Substitutions in a nanobody modelled against MfpA

The target was MfpA, a pentapeptide repeat protein from Pedobacter sp., possibly represented here by a single domain. The site lay near its N-terminus, spanning strand, loop and a short helical stretch. All structures and effects on binding came from computational prediction, not laboratory testing.

Target sequence: MNSNYVADKSFEKTDFRTIGLPSGEYEACRFTDCDFSECDFSNFSFTDCEFVDSNLSLVKLIYTGFRDVRFTCCKMMGLHFDQCNDFGLSFSFDKCVLDQSVFFRKKLKKIIFKNCQLK

Starting nanobody sequence: QVQLQESGGGLVQAGGSLRLSCAASGTTISFYVVGWYRQAPGKEREFVATIYDDDLLFYADSVKGRFTISRDNAKNTVYLQMNSLKPEDTAVYYCAVSARGRDSNVYWGQGTQVTVSS

Modelled complex:
Amino acid sequence: MNSNYVADKSFEKTDFRTIGLPSGEYEACRFTDCDFSECDFSNFSFTDCEFVDSNLSLVKLIYTGFRDVRFTCCKMMGLHFDQCNDFGLSFSFDKCVLDQSVFFRKKLKKIIFKNCQLK
Amino acid sequence: QVQLQESGGGLVQAGGSLRLSCAASGTTISFYVVGWYRQAPGKEREFVATIYDDDLLFYADSVKGRFTISRDNAKNTVYLQMNSLKPEDTAVYYCAVSARGRDSNVYWGQGTQVTVSS
């Protein structure tokens, strides 16, 4: 399957809950003030992307790739990061709410958390 | 308030073509993304195609190469040209729009039936 490839696009102030973000590879994209809650990111790839002021709570992350991805001021409750594609996995969180989210035990030391809530 | 009117559906033989239209009326809203979605009996609604205000296009794999989304800004209308239709394309087709700005509402049309017979 040859899915979409998107580079250098800014997605702003968009409610994706019912219309969805199209499946694909996203490189150097910025998502600001977007609502992705309960969306399905299975098999998506994000490289050098930034999510800001966005809601990603309960997003499905089955085989989702994150490489050099930054999350700032995001609501990210109930995420299963242990289901991500761990090849080249690299992300960091600043000022995020990560309550009830699950991570790889062996990868926790490589993940940067700054000013985050993790209940 | 945005009102969406789909048209152009109907019965067509496999291999045929249809052109769906989605016209927006009511209050003036600057549209950020417009898309087509479809729902077959007993299935969940699925993504077909979207077009953004910068003309970035997305297609579902099942329609790629056969369907073309386009828009006419002067008529405030979005089109879905459907070629090489298959019985599997039978569904109610809906258009949906998301407006620019803080309005997070997605507006949906009432749908138009497309039936592809063998």

Numbering runs sequentially along each chain, without an antibody scheme. Initially, the nanobody's framework met target Ile19 and Pro22, while CDR2 covered target Val6, Lys9 and Phe11. Each candidate was made from, and compared with, the best design up to that point, termed the parent. Substituted residues always belong to the nanobody.

1. The first candidate was p.Ser98Gln/p.Arg100Ser, in CDR3. Ser98 had grazed target Thr14, Asp15 and Ile19; Arg100 had no stable contact. The predicted effect on binding was a probable impairment. No reliable pose emerged, so neither substitution could be singled out.

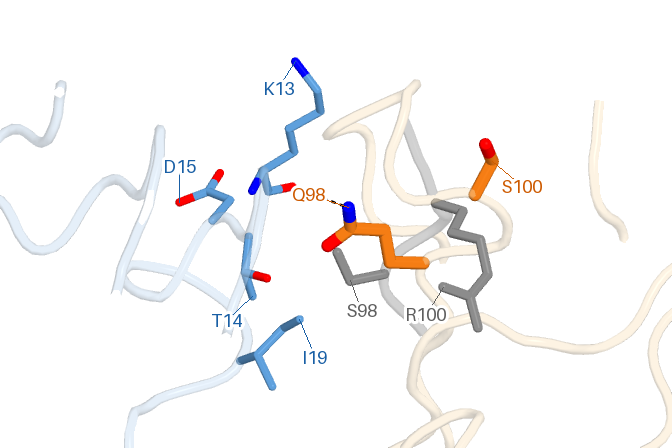
The p.Ser98Gln/p.Arg100Ser site with target Lys13, Thr14, Asp15 and Ile19, showing old side chains in gray, new ones in orange and target residues in blue. In every panel, a dashed line is a polar contact in that particular model; a bond that most other predictions lack is treated as absent in the text.

2. In CDR3, p.Gly101Asp/p.Arg102Leu/p.Ser104Lys replaced a glycine brushing target Lys13, an unengaged arginine and a serine brushing target Asp15. For binding, the combination was predicted to be beneficial, and it became the parent. Lys104 lay against target Lys13, Thr14 and Asp15 and formed a salt bridge with Asp33, although nanobody Tyr32 lost its packing on target Thr14. Asp101 and Leu102 made no lasting contact. A long, cationic side chain reaching an acidic patch was the likeliest explanation, though it was not tested alone.

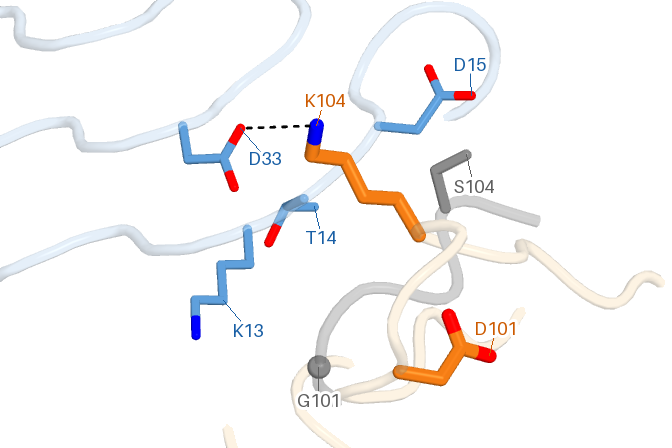
The p.Ser104Lys and p.Gly101Asp substitutions with target Lys13, Thr14, Asp15 and Asp33.

3. Next, p.Phe58Ile/p.Lys104Trp changed that lysine and a CDR2 ring resting on target Asn4, Val6, Phe11, Pro22 and Tyr26. The modelled complex bound less tightly than the parent's. Ile58 kept only target Asn4 and Pro22, and Trp104 only Lys13; a new hydrogen bond from framework Lys64 to target Asn4 apparently did not compensate. Reduced hydrophobic coverage and the lost salt bridge were both plausible causes.

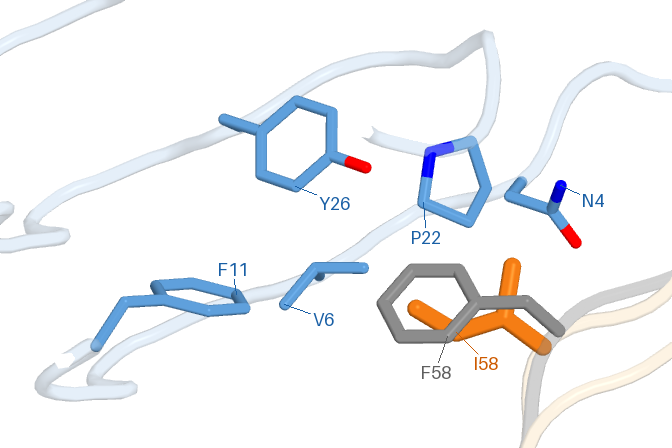
The p.Phe58Ile substitution with target Asn4, Val6, Phe11, Pro22 and Tyr26.

4. The pair p.Tyr59Trp/p.Lys104Val involved CDR2 Tyr59, whose backbone hydrogen-bonded to target Asn4, and again the lysine paired with target Asp33. A severe impairment was predicted, with no dependable placement. Valine lacks lysine's reach and charge, though the bulkier tryptophan may also have interfered.

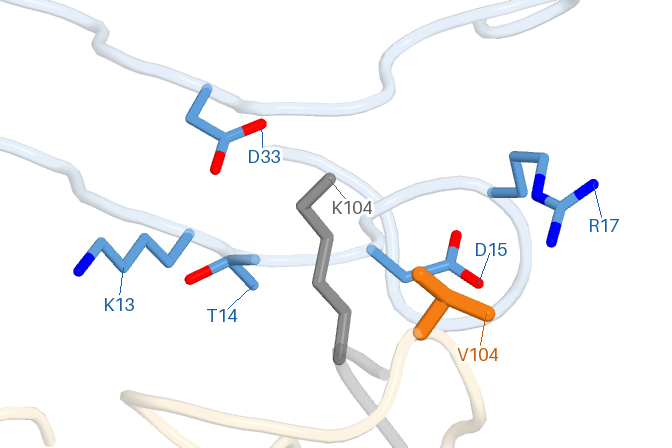
The p.Lys104Val variant laid onto the earlier design's pose, with target Lys13, Thr14, Asp15, Arg17 and Asp33.

5. Before p.Tyr32Phe/p.Asp54Arg/p.Leu56His, CDR1 Tyr32 hydrogen-bonded to the backbone of target Ser10 and Glu12. In CDR2, Asp54 formed a salt bridge with target Lys9, and Leu56 touched Val6 and Lys9. The set was computed to be strongly detrimental to binding, and the pose became uncertain. Losing a hydroxyl, placing a positive charge beside lysine and making a hydrophobic contact more polar could each have contributed.

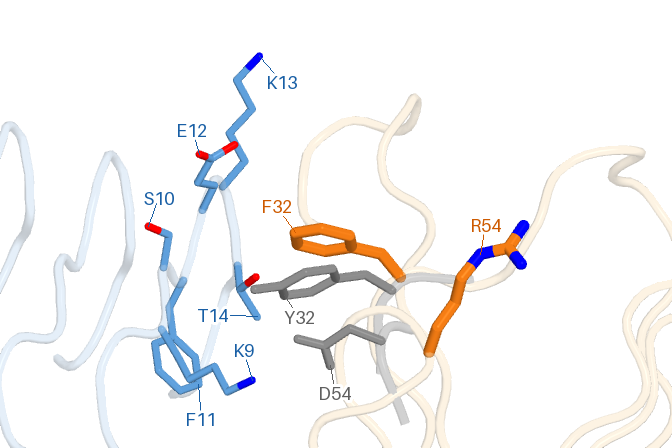
The p.Tyr32Phe and p.Asp54Arg substitutions with target Lys9 through Thr14.

6. With p.Ser98Arg/p.Val106Ala, two light CDR3 contacts changed: Ser98 with target Thr14 and Ile19, and Val106 with Asp15, Thr18 and Ile19. This variant was expected to bind far less tightly than the parent and could not be placed reliably. Arginine may have crowded the interface, or alanine left the target's helix less covered.

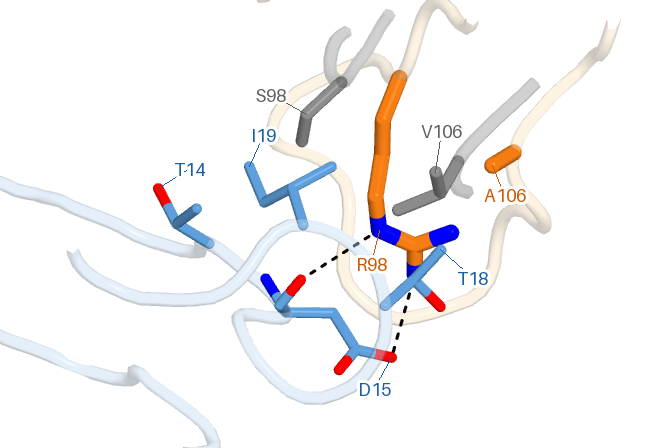
The p.Ser98Arg/p.Val106Ala site with target Thr14, Asp15, Thr18 and Ile19.

7. Candidate p.Tyr52Met/p.Lys104Leu replaced a CDR2 ring lying against target Lys9 and Phe11, together with the lysine bridging to target Asp33. The prediction was a large impairment, without a credible complex. As with tryptophan and valine, a neutral residue at 104 could not pair with the aspartate, but the missing ring offered another explanation.

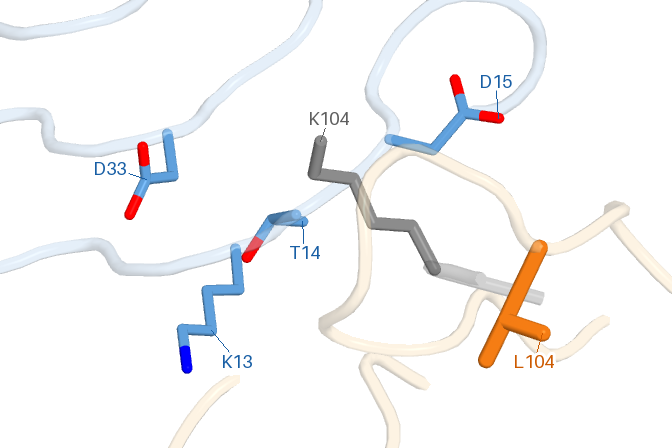
The p.Lys104Leu substitution with target Lys13, Thr14, Asp15 and Asp33.

8. In p.Ser98Gly/p.Arg100Ala, the serine had skimmed target Thr14 and Ile19, while the arginine, in this parent, formed a salt bridge with target Glu12. As far as predicted binding went, the pair was highly detrimental. No pose was trustworthy, perhaps because the charge pair disappeared or glycine loosened CDR3.

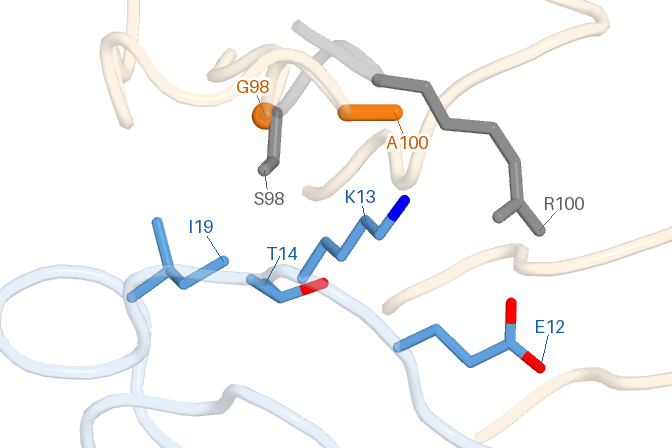
The p.Arg100Ala/p.Ser98Gly variant laid onto the earlier design's pose, with target Glu12, Lys13, Thr14 and Ile19.

9. The set p.Tyr32Gln/p.Phe58Tyr/p.Tyr59Ser altered Tyr32, bonded to the target backbone at Ser10 and Glu12; Phe58, on the patch around target Val6 and Pro22; and Tyr59, whose backbone bonded to target Asn4. The variant was modelled as binding much more weakly than the parent, with its position unresolved. Glutamine may not have reproduced tyrosine's reach, and a hydroxyl at 58 may have suited the largely nonpolar patch poorly.

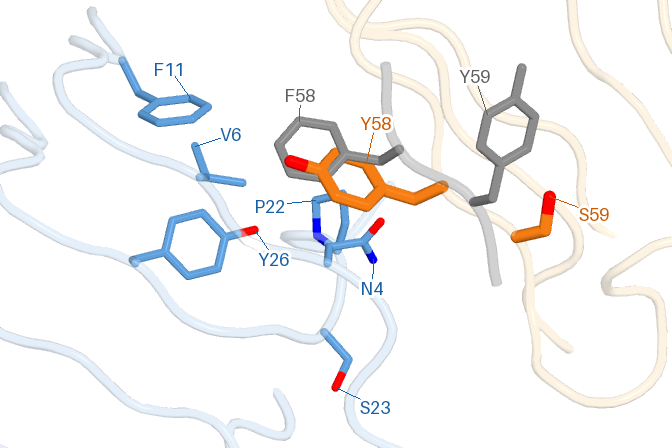
The p.Phe58Tyr and p.Tyr59Ser substitutions with target Asn4, Val6, Phe11, Pro22, Ser23 and Tyr26.

10. In p.Val34Ala/p.Ser98Gln, CDR1 Val34 had no persistent contact, and Ser98 only grazed target Thr14 and Ile19. The prediction was a probable improvement, and both substitutions were carried forward. Gln98 hydrogen-bonded to the backbone of target Lys13 and Asp15 and lay against Thr14; Ala34 remained unengaged. Nanobody Tyr32, Val33 and Leu56 gained contact with target Thr14, Ile19 and Phe11, respectively, while Trp108 left Ile19. Glutamine's amide seemed to reach backbone groups that serine could not. Its different fate in candidate 1 suggested a dependence on context, such as Arg100, Ala34 or Lys104.

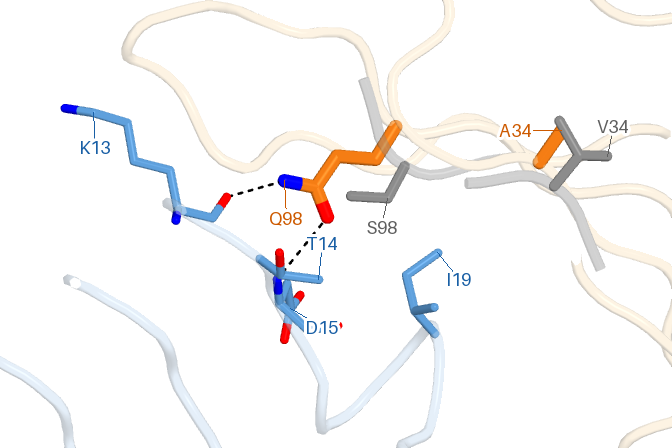
The p.Ser98Gln/p.Val34Ala site with target Lys13, Thr14, Asp15 and Ile19.

11. Neither residue replaced in p.Ile29Tyr/p.Asp103Gly, in CDR1 and CDR3, touched the target consistently. The pair was computed to be beneficial for binding and gave the new parent. Tyr29 stayed clear, Gly103 merely brushed target Lys13, and nanobody Tyr32 lost its packing against target Thr14. These contacts did not explain the gain; glycine may have eased the loop conformation beside Lys104.

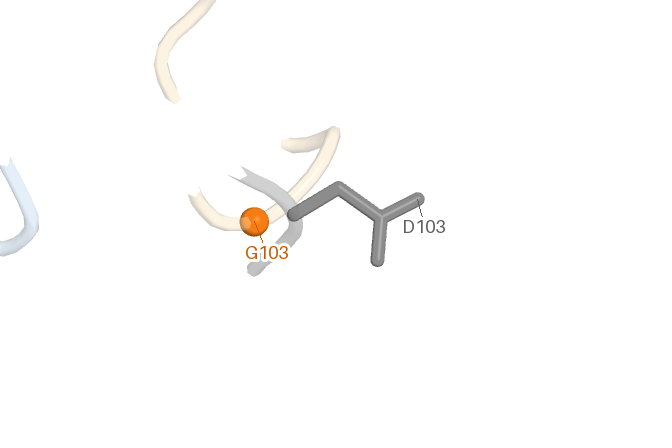
The p.Asp103Gly substitution, with no target residue near enough to draw.

12. For p.Tyr52Phe/p.Gln98Asn/p.Arg100Phe, the parent had Tyr52 against target Phe11, Gln98 bonded to the target's loop backbone and Arg100 just touching target Glu12. The predicted complex bound far less tightly than the parent's. Phe52 contacted target Lys9 and Phe11, but Asn98 only grazed Lys13, and Phe100 made no stable contact. Nanobody Asp53 gained a salt bridge with target Lys9, among other shifts, while nanobody Val33 and Val106 lost packing against the target's helix. Asparagine was probably too short to retain glutamine's hydrogen bonds, although its effect was not isolated.

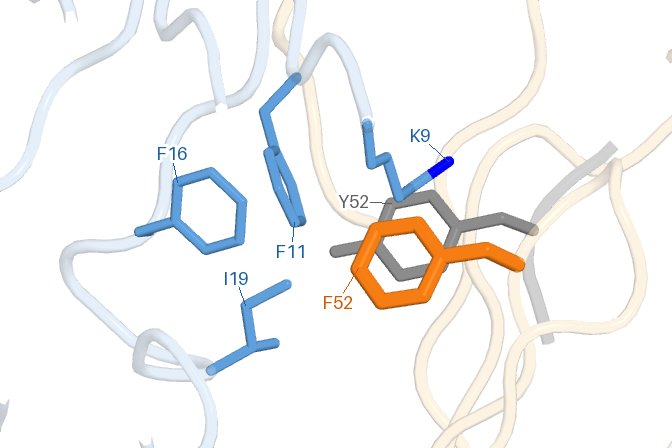
The p.Tyr52Phe substitution with target Lys9, Phe11, Phe16 and Ile19.

13. The pair p.Ser30Gly/p.Leu57Ile changed CDR1 and CDR2 residues lacking regular target contact. A probable impairment was predicted. Neither replacement engaged the target; nanobody Tyr32 gained a hydrogen bond and packing with target Thr14, which Gln98 no longer lay against. This exchange did not clearly account for the decline.

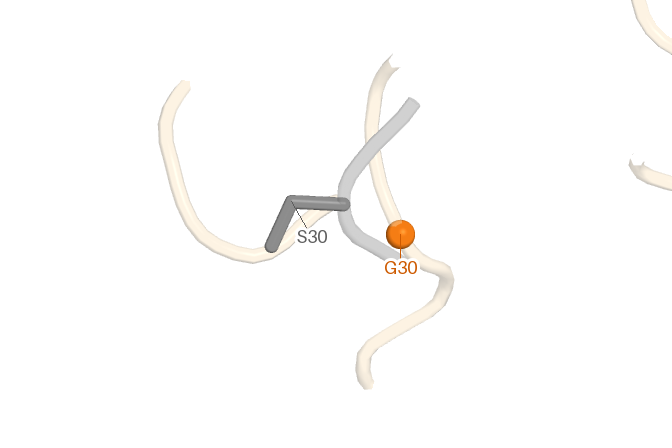
The p.Ser30Gly substitution, with no target residue within drawing range.

14. In p.Phe58Trp/p.Gly103Asp/p.Val106Leu, Phe58 had covered target Asn4, Val6 and Pro22, Gly103 had brushed Lys13, and Val106 had rested on Asp15, Thr18 and Ile19. The combination was predicted to be very detrimental to binding and yielded no reliable pose. Larger side chains may have overfilled both packing sites, and restoring Asp103 may have undone an earlier gain.

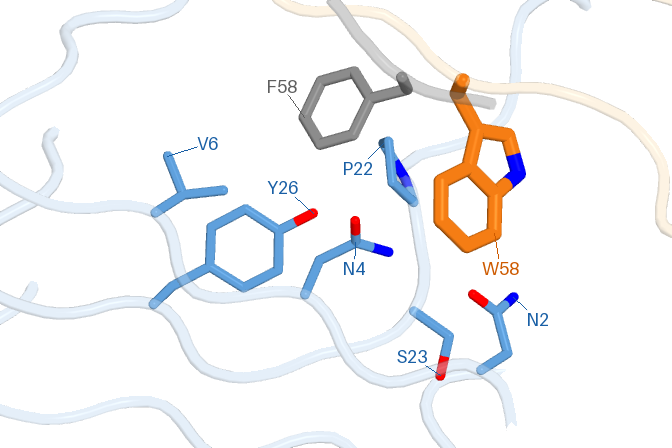
The p.Phe58Trp substitution with target Asn2, Asn4, Val6, Pro22, Ser23 and Tyr26.

15. Candidate p.Tyr52Asn/p.Arg100Thr removed the ring against target Phe11 and the arginine near target Glu12. It was expected to bind much less tightly than the parent, and its placement was uncertain. Short polar residues presumably supplied neither the aromatic packing nor the complementary charge.

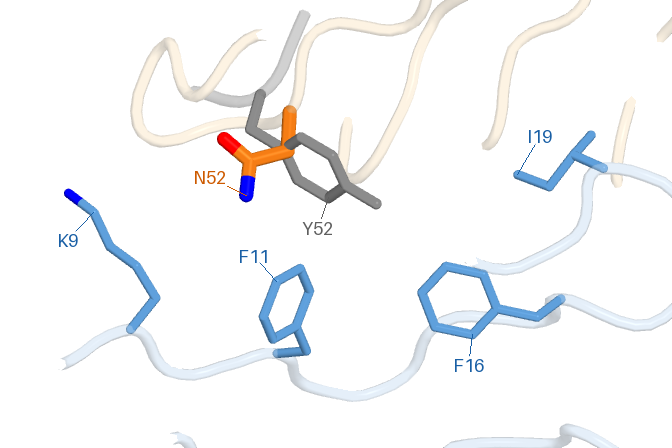
The p.Tyr52Asn substitution with target Lys9, Phe11, Phe16 and Ile19.

16. The pair p.Leu57Ile/p.Asp101Gly concerned CDR2 and CDR3 residues with no sustained target contact. The predicted result was probably a wash, and the parent was retained. Both positions stayed unengaged, while nanobody Tyr32 again gained a hydrogen bond and packing with target Thr14. Unless the effects cancelled, Asp101 was dispensable and p.Ser30Gly was the likelier liability in candidate 13.

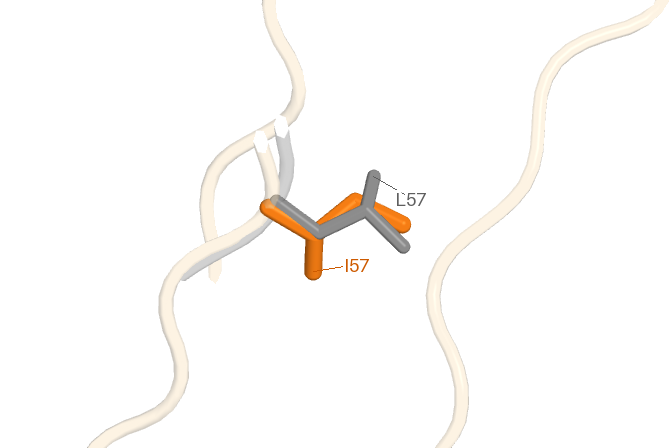
The p.Leu57Ile substitution, with no target residue close enough to show.

17. In p.Tyr52Arg/p.Gln98Gly/p.Gly103Val, the old residues had respectively touched target Phe11, bonded to the backbone of Lys13 and Asp15, and skimmed Lys13. For computed binding, the set was severely detrimental, leaving no convincing pose. Arginine may have repelled target Lys9, glycine had no amide side chain to offer, and valine may have strained the loop.

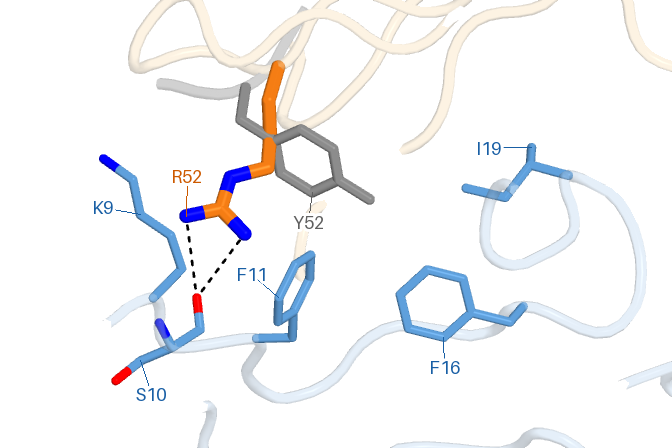
The p.Tyr52Arg substitution with target Lys9, Ser10, Phe11, Phe16 and Ile19.

The best design was candidate 11, carrying p.Ile29Tyr/p.Val34Ala/p.Ser98Gln/p.Gly101Asp/p.Arg102Leu/p.Asp103Gly/p.Ser104Lys. It was predicted to bind far better than the starting nanobody, with a confidently modelled interface.

Final sequence: QVQLQESGGGLVQAGGSLRLSCAASGTTYSFYVAGWYRQAPGKEREFVATIYDDDLLFYADSVKGRFTISRDNAKNTVYLQMNSLKPEDTAVYYCAVQARDLGKNVYWGQGTQVTVSS

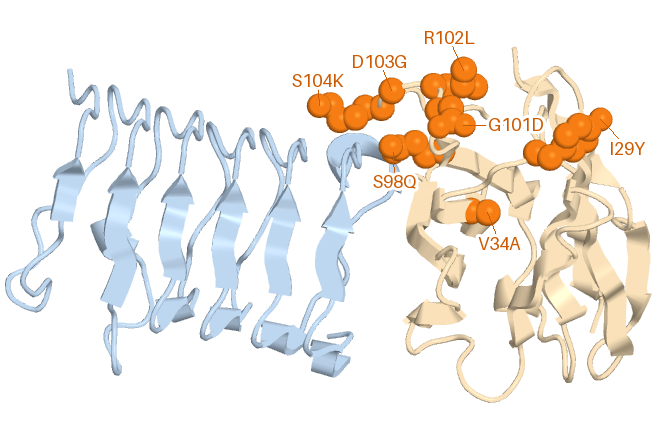
The final complex, with the target in pale blue, the nanobody in pale orange and side chains differing from the start as orange spheres.

The predictions favored polar residues with reach opposite the target's loops: Gln98 for the backbone of target Lys13 and Asp15, and Lys104 for target Asp33. They also favored retaining nanobody Asp54 against target Lys9 and Tyr32 against the target's Glu12 backbone. Hydrophobic coverage came from nanobody Tyr52 and Leu56 on target Phe11, Phe58 on target Val6 and Pro22, and Val33, Tyr37 and Val106 on target Ile19. Although substitutions were never tested singly, the predictions argued against neutral residues at nanobody position 104, positive charge near target Lys9, and replacing nanobody Tyr52, Phe58, Arg100, Gly103 or Val106.